Mutating an antibody against a DUF721 domain-containing protein

A tyrosine on a helix, surrounded by aliphatic side chains and a few charged ones, marked the site studied here. The target was a DUF721 domain-containing protein from the Bacteroidota/Chlorobiota group, and the binder was an antibody Fv. All structures and all shifts in binding came from computation, not from experiment.

Target sequence: MLSGFKSIKEVFENEPKLRGIRSVVKESLAVYDFFIIFPEFKKAVIPQKVEKKRLFLKIENPVWRNELKFKETEIVKKINSHFKTEIIKWIKFIS

Starting antibody: VH: EVQLLESGGGLVQPGGSLRLSCAASGFTFSDLYMNWVRQAPGKGLEWVSSIIVKSGITYYADSLKGRFTISRDNSKNTLYLQMNSLRAEDTAVYYCARDLYGAFDIWGQGTLVTVSS VL: QSVLTQPPSASGTPGQRVTISCTGTSSNVGGVNLISWYQQLPGTAPKLLIYGNALRPSGVPNRFSGSKSGTSASLAISGLRSEDFADYYCGTFDPGRMRVVFGGGTRLEIK

A model of the two together, with the target as the first chain:
Amino acid sequence: MLSGFKSIKEVFENEPKLRGIRSVVKESLAVYDFFIIFPEFKKAVIPQKVEKKRLFLKIENPVWRNELKFKETEIVKKINSHFKTEIIKWIKFIS
Amino acid sequence: EVQLLESGGGLVQPGGSLRLSCAASGFTFSDLYMNWVRQAPGKGLEWVSSIIVKSGITYYADSLKGRFTISRDNSKNTLYLQMNSLRAEDTAVYYCARDLYGAFDIWGQGTLVTVSS
Amino acid sequence: QSVLTQPPSASGTPGQRVTISCTGTSSNVGGVNLISWYQQLPGTAPKLLIYGNALRPSGVPNRFSGSKSGTSASLAISGLRSEDFADYYCGTFDPGRMRVVFGGGTRLEIK
Repeated sequence: MLSGFKSIKEVFENEPKLRGIRSVVKESLAVYDFFIIFPEFKKAVIPQKVEKKRLFLKIENPVWRNELKFKETEIVKKINSHFKTEIIKWIKFIS
Repeated sequence: EVQLLESGGGLVQPGGSLRLSCAASGFTFSDLYMNWVRQAPGKGLEWVSSIIVKSGITYYADSLKGRFTISRDNSKNTLYLQMNSLRAEDTAVYYCARDLYGAFDIWGQGTLVTVSS
Repeated sequence: QSVLTQPPSASGTPGQRVTISCTGTSSNVGGVNLISWYQQLPGTAPKLLIYGNALRPSGVPNRFSGSKSGTSASLAISGLRSEDFADYYCGTFDPGRMRVVFGGGTRLEIK
């Protein structure tokens, strides 16, 4: 029976019972979707994880790392806009 | 309703080339990854390549060393894998897969590539 | 060798519960909540069983469940049936590689 089947996207985005799980998975999607959001960073930045709404970005080039530190607010806003909710608050820039 | 259909596999000699196609239906390419995954006879799943469909950014397994090129034609809802300089170890069933939420939720049935002299 | 470690085989009898482990790193299993599990029946394409560590797509029975602890993820199958004879693969996003990586697969035998 195909009646009652919902796509993985439909269930994930809309099911009220998944509200808490959705938040936890979306934090990881900030890492996964990072280059959908910032295609220009592909060769310079490696997203690592999100912990307590802090996104860890590994940036080996110290010039890039320093420059992006000054853009933290812009990066956070663009990520949260992509997900239409606040999934991160801060960025931890590491080498 | 949502389907992926691979084609273009076949028998080819070492050093030869093949182009695989993956026709998508029931969804439109958007801000997502599409993937090629292969499985040698009797072996496990091996990721081959990904593309972010909208931007065209690509990723490849290190073992391919520039021999394969993933691409897409968004107007045709079709994913491609150009395989050059084929070797015996490239013999496998090749699957395309849609990537949602970090998981491959839709797979094609696969197309067999056999590289043999 | 695969990035994620699974036992090559597992077995059980009808009605039993089995678990299949998938061990990775602090980054690809510990640090992300994007663990997936796939069932591959003989001669068929893989099918998604679990995503987001523990979520089931529509049509996947609730006797399939996923969990994660530390750097190890588990697929549990309760009420084993003969139709569960298949290969099972874990997958996750690996931030260091910026790609999905798979385990080596576990062949589940039903005795």

Residues were numbered sequentially along each chain. Antibody residues are labelled heavy-chain or light-chain, and each mutant was built on the running best.

The first mutant changed heavy-chain tyrosine 33 to threonine and heavy-chain threonine 58 to alanine. The tyrosine, in CDR-H1, lay against target Tyr32 and Ile36 and hydrogen-bonded to the Tyr32 backbone. The threonine, in CDR-H2, bonded to target Lys42 through its own backbone. Predicted binding deteriorated sharply versus the starting design. No reliable pose emerged. Alanine keeps its backbone groups, so the lost ring was the likelier cause, though the pairing left this unproven.

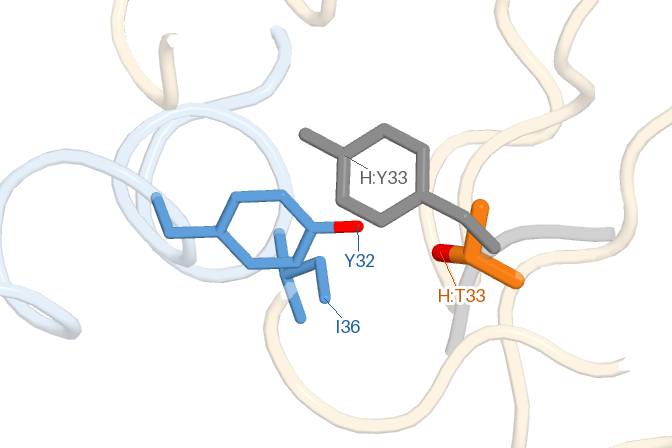
Heavy-chain tyrosine 33 to threonine, overlaid on the earlier pose by target Tyr32 and Ile36, with the old side chain gray, the new one orange and target residues blue. Each close-up shows one of several predicted models, with close polar atoms joined by dashes; the text counts only contacts that most of the models share.

The next mutant changed heavy-chain tyrosine 33 to methionine alone, at the same contact with target Tyr32 and Ile36. When it was introduced, modelled binding declined steeply. The complex could not be placed with confidence. Methionine is hydrophobic but has neither a flat ring nor a hydroxyl, which suggested that greasy bulk was not enough here.

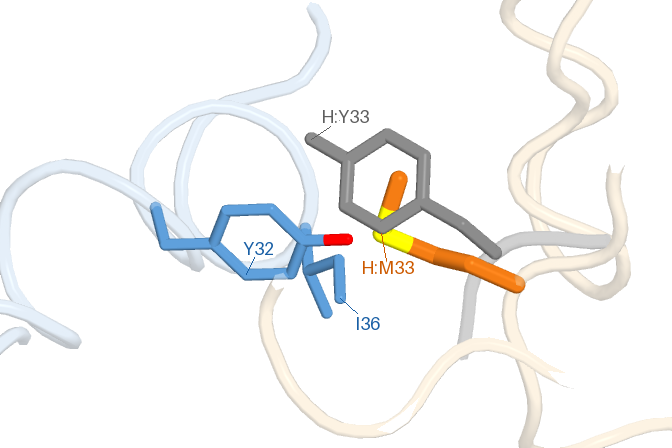
Heavy-chain tyrosine 33 to methionine, overlaid on the earlier pose by target Tyr32 and Ile36.

Heavy-chain tyrosine 33 to tryptophan was then paired with light-chain asparagine 33 to tyrosine. The asparagine, in CDR-L1, touched target Val24 and made a backbone hydrogen bond to Ser28. The model suggested that the pair greatly hindered recognition. It gave no trustworthy pose, and either enlarged side chain might have crowded the helical surface.

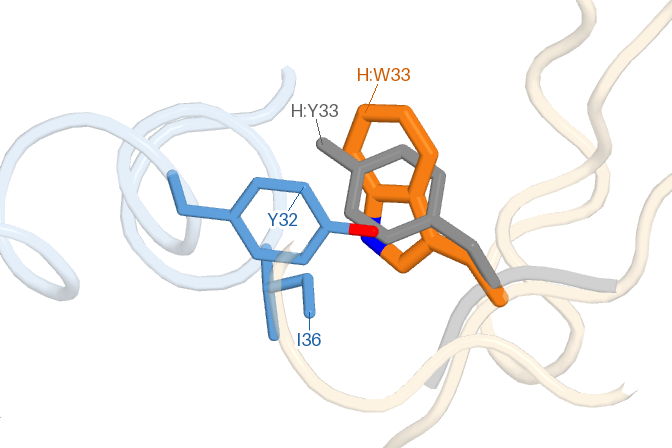
Heavy-chain tyrosine 33 to tryptophan, overlaid on the earlier pose by target Tyr32 and Ile36.

Another mutant changed heavy-chain glycine 102 to arginine in CDR-H3, where the glycine only grazed target Leu29 and Tyr32. Predicted affinity decreased relative to the running best. The arginine packed on target Tyr32, and CDR-L1 gained contacts with Val25 and Ser28. However, heavy-chain Tyr33 and Asp99 both stopped packing on target Tyr32, and Asp99 lost its hydrogen bond to it. The arginine seemed to displace better partners.

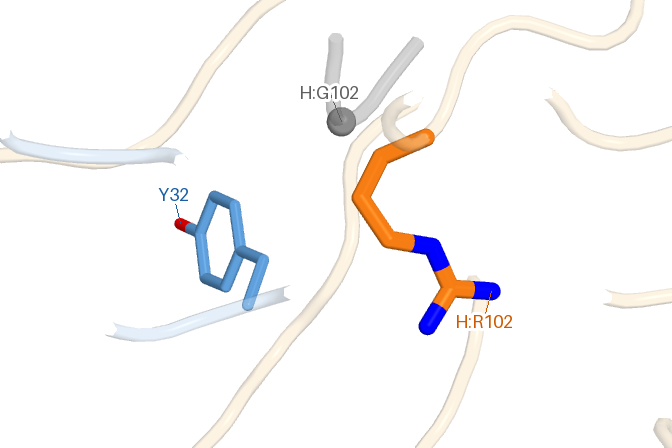
Heavy-chain glycine 102 to arginine, with target Tyr32.

Heavy-chain leucine 32 to arginine came together with light-chain phenylalanine 93 to tryptophan. The leucine, in CDR-H1, brushed target Ile36, while the phenylalanine, in CDR-L3, rested on target Val31 and Tyr32. Computed binding improved, and this mutant became the running best. The arginine formed a salt bridge with target Asp33 and packed on Ile36. The tryptophan kept Tyr32 but not Val31, and light-chain contacts with target Phe5 and Pro47 disappeared. Charge pairing and a broader aromatic face were both plausible gains, but neither was tested alone.

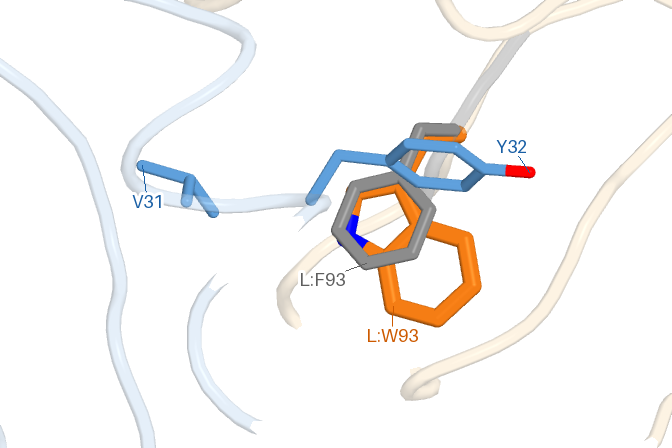
Light-chain phenylalanine 93 to tryptophan, with target Val31 and Tyr32.

Next came light-chain glycine 31 to arginine, at a CDR-L1 position that scarcely reached target Lys49. With this mutation in the running best, predicted binding improved, and it was carried forward. The arginine hydrogen-bonded to target Gln48 and lay along Gln48 and Lys49, while light-chain Val32 gained packing on target Ser28. A long side chain with a polar tip apparently reached a strand that glycine had left almost unused, despite the lysine's like charge.

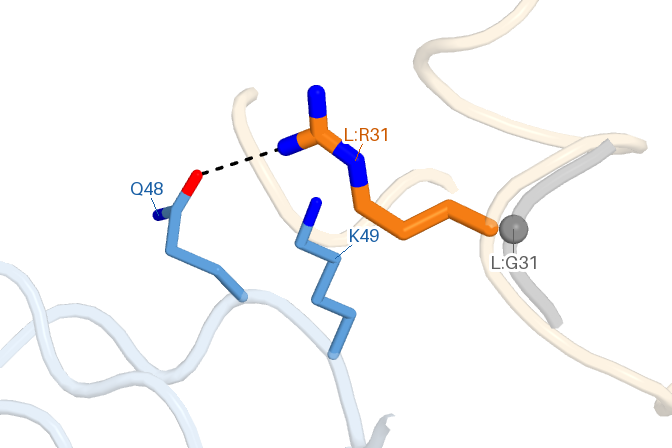
Light-chain glycine 31 to arginine, with target Gln48 and Lys49.

The following mutant combined heavy-chain tyrosine 101 to lysine with light-chain valine 32 to alanine. This CDR-H3 tyrosine contacted target Ile8, Lys9, Phe12 and Leu29 and hydrogen-bonded to Glu13, and the valine sat on target Ser28. The model indicated much poorer recognition. No dependable pose was found. A charge may have suited the tyrosine's largely hydrophobic surroundings badly, although the smaller alanine could also have contributed.

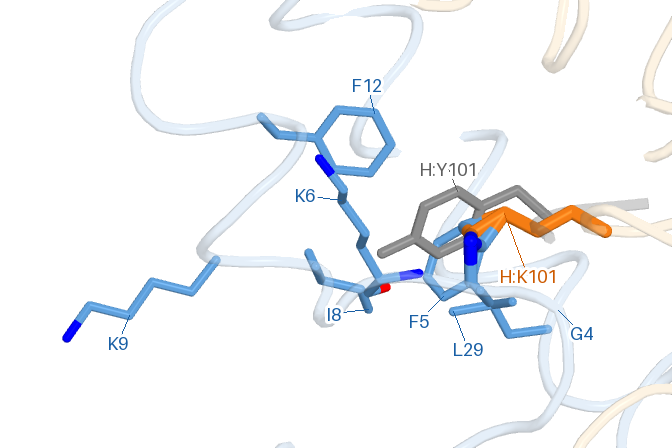
Heavy-chain tyrosine 101 to lysine, with target residues including Ile8, Lys9, Phe12 and Leu29.

Heavy-chain tyrosine 33 to isoleucine was tried with light-chain leucine 34 to glycine. Both original residues touched target Tyr32, and the CDR-L1 leucine also covered Ser28 and Leu29. Expected affinity fell far below that of the running best. The docking was uncertain, perhaps because two supports for the same target tyrosine had changed at once.

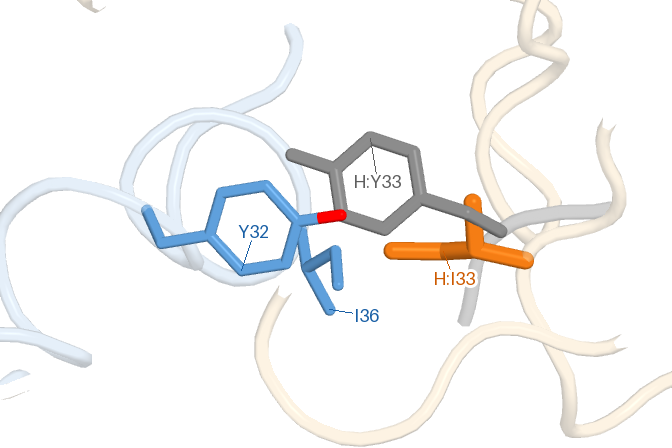
Heavy-chain tyrosine 33 to isoleucine, overlaid on the earlier pose by target Tyr32 and Ile36.

Heavy-chain aspartate 31 to asparagine was combined with light-chain methionine 98 to glutamine. The CDR-H1 aspartate by then only skimmed target Ile36, and the CDR-L3 methionine packed on target Phe35 and Ile46. Predicted binding improved over the running best, and both mutations were kept. The asparagine remained marginal, and the glutamine retained only Ile46. The pose shifted, with heavy-chain Leu100 leaving target Ile8 and heavy-chain Tyr101 leaving target Lys9 and Glu13. These contacts did not explain the gain.

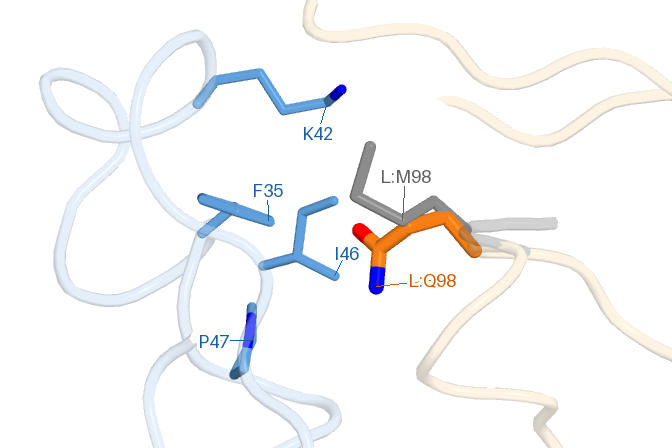
Light-chain methionine 98 to glutamine, with target Phe35, Lys42, Ile46 and Pro47.

The next pair was heavy-chain tyrosine 33 to phenylalanine and light-chain valine 32 to proline, at the contacts with target Tyr32 and Ile36 and with Ser28, respectively. When these were introduced, computed binding dropped heavily. No convincing pose remained. Phenylalanine lacks the hydroxyl that probably bonded to the target backbone, but proline might equally have distorted CDR-L1.

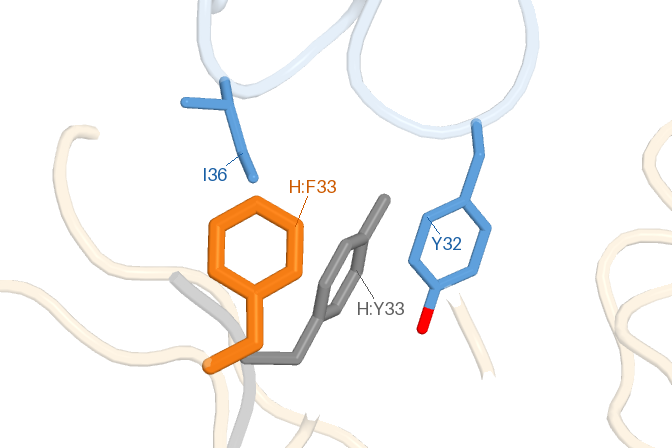
Heavy-chain tyrosine 33 to phenylalanine, overlaid on the earlier pose by target Tyr32 and Ile36.

Heavy-chain asparagine 31 to isoleucine then accompanied heavy-chain isoleucine 57 to valine. The asparagine hardly met target Ile36, whereas the CDR-H2 isoleucine leaned on target Pro39 and Lys42. The model suggested that recognition suffered badly. The pose moved, the new isoleucine found no stable contact, and the valine kept only Lys42, although light-chain Asn33 regained target Val24. Losing Pro39 may have mattered, but the two mutations could not be separated.

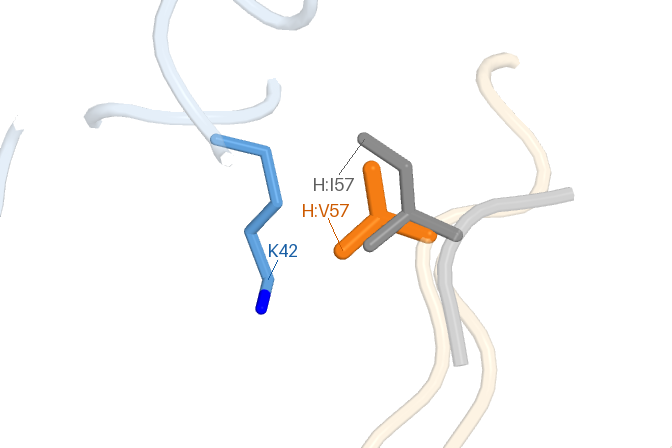
Heavy-chain isoleucine 57 to valine by target Lys42, with the earlier antibody overlaid on the new pose.

Another mutant joined heavy-chain asparagine 31 to serine, at the faint contact with target Ile36, with heavy-chain tyrosine 33 to phenylalanine, against target Tyr32 and Ile36. Predicted affinity was far lower than for the running best. Again the pose was unresolved. With proline absent this time, the case for the tyrosine hydroxyl grew stronger, though the serine could not be cleared.

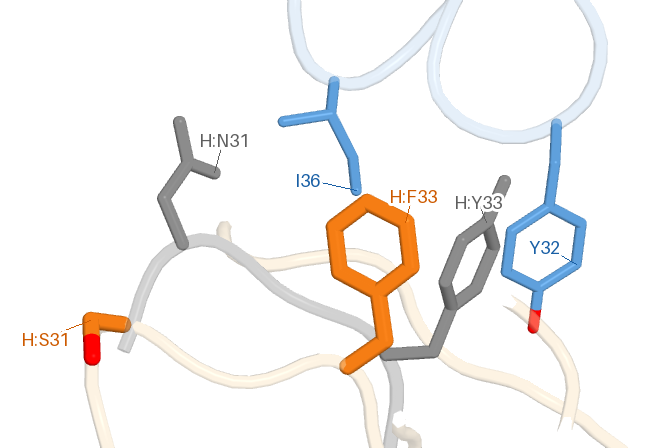
Heavy-chain tyrosine 33 to phenylalanine and asparagine 31 to serine, overlaid on the earlier pose by target Tyr32 and Ile36.

In CDR-L2, light-chain alanine 54 to glycine was paired with light-chain leucine 55 to glycine. The alanine had no consistent target contact, and the leucine rested on target Ile21. Modelled binding deteriorated greatly. The pose changed, and neither glycine held the target. The pair removed a hydrophobic contact and probably loosened the loop as well.

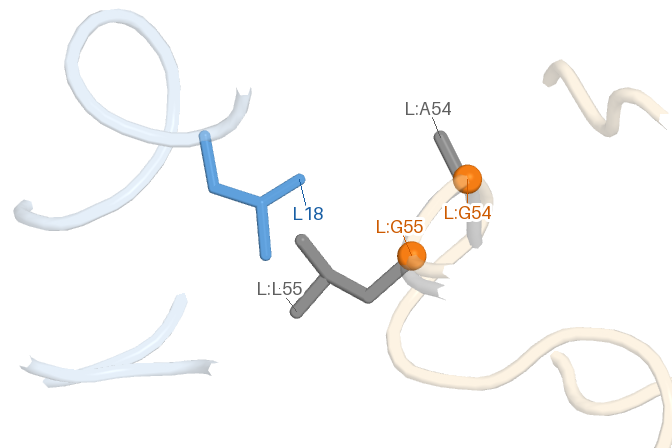
Light-chain alanine 54 to glycine and leucine 55 to glycine near target Leu18, with the earlier antibody overlaid on the new pose.

Light-chain leucine 34 to proline altered the residue spanning target Ser28, Leu29 and Tyr32. Introduced alone, it caused a large decline in predicted binding. No credible pose was obtained. Like the earlier glycine, proline lacks leucine's reach and changes backbone preferences, so lost packing or an altered loop could have been responsible.

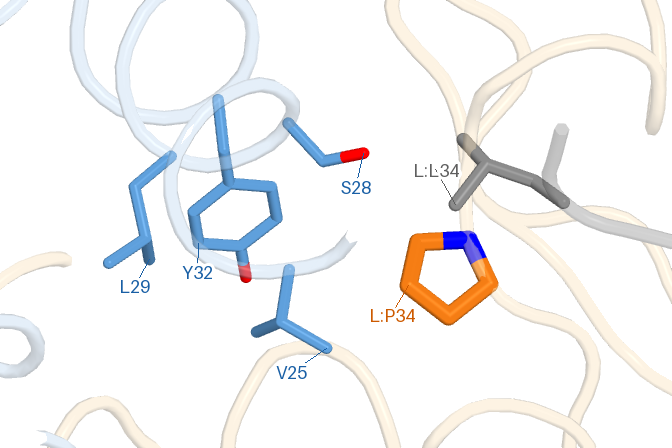
Light-chain leucine 34 to proline, with target Val25, Ser28, Leu29 and Tyr32.

Heavy-chain tyrosine 101 to isoleucine was combined with heavy-chain glycine 102 to arginine. The tyrosine now sat against target Leu18, Ile21 and Leu29, and the glycine lightly touched Leu29 and Tyr32. The model pointed to much weaker recognition. In a shifted pose, both new side chains packed on target Tyr32. CDR-L1 gained contacts with Ser28, Tyr32 and Lys49, but heavy-chain Tyr33 lost its hydrogen bond and packing with target Tyr32, and heavy-chain Ile52 left target Phe35. Arginine again appeared to disturb the center of the interface, while the isoleucine abandoned the hydrophobic patch.

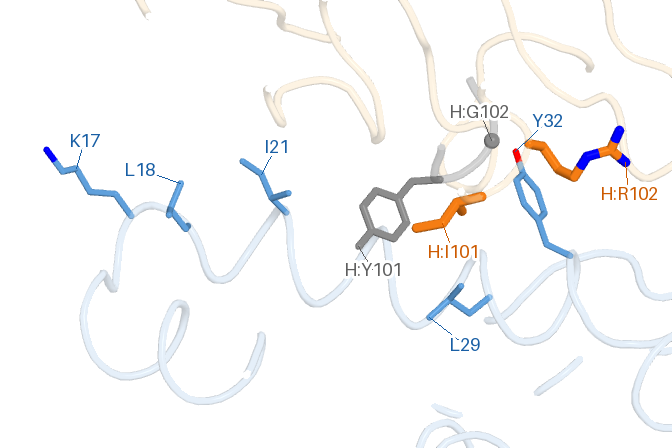
Heavy-chain tyrosine 101 to isoleucine and glycine 102 to arginine, with target Lys17, Leu18, Ile21, Leu29 and Tyr32.

The best design overall carried heavy-chain aspartate 31 to asparagine and leucine 32 to arginine, plus light-chain glycine 31 to arginine, phenylalanine 93 to tryptophan and methionine 98 to glutamine. It was predicted to bind far better than the starting antibody, with a confidently modelled interface.

Final antibody: VH: EVQLLESGGGLVQPGGSLRLSCAASGFTFSNRYMNWVRQAPGKGLEWVSSIIVKSGITYYADSLKGRFTISRDNSKNTLYLQMNSLRAEDTAVYYCARDLYGAFDIWGQGTLVTVSS VL: QSVLTQPPSASGTPGQRVTISCTGTSSNVGRVNLISWYQQLPGTAPKLLIYGNALRPSGVPNRFSGSKSGTSASLAISGLRSEDFADYYCGTWDPGRQRVVFGGGTRLEIK

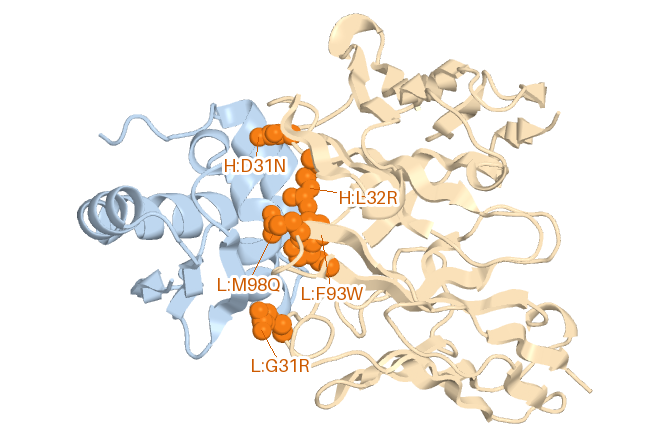
The whole final complex, with the target pale blue, the antibody pale orange and side chains that differ from the start as orange spheres.

The predictions favored enclosing target Tyr32 with heavy-chain Tyr33 and Asp99 as hydrogen-bonding partners, and light-chain Leu34 and an aromatic residue at light-chain 93 for packing. Around that center, they favored hydrophobic cover: heavy-chain Tyr101 on target Leu18, Ile21 and Leu29, light-chain Leu55 on Ile21, and heavy-chain Ile52 and Ile57 on the stretch from Phe35 to Lys42. At the edges, they favored long polar side chains, most clearly light-chain Arg31 reaching target Gln48, and probably heavy-chain Arg32 pairing with target Asp33. They disfavored every tested mutant that replaced heavy-chain Tyr33 or Tyr101, put arginine at heavy-chain 102, or put glycine or proline in place of a light-chain packing residue.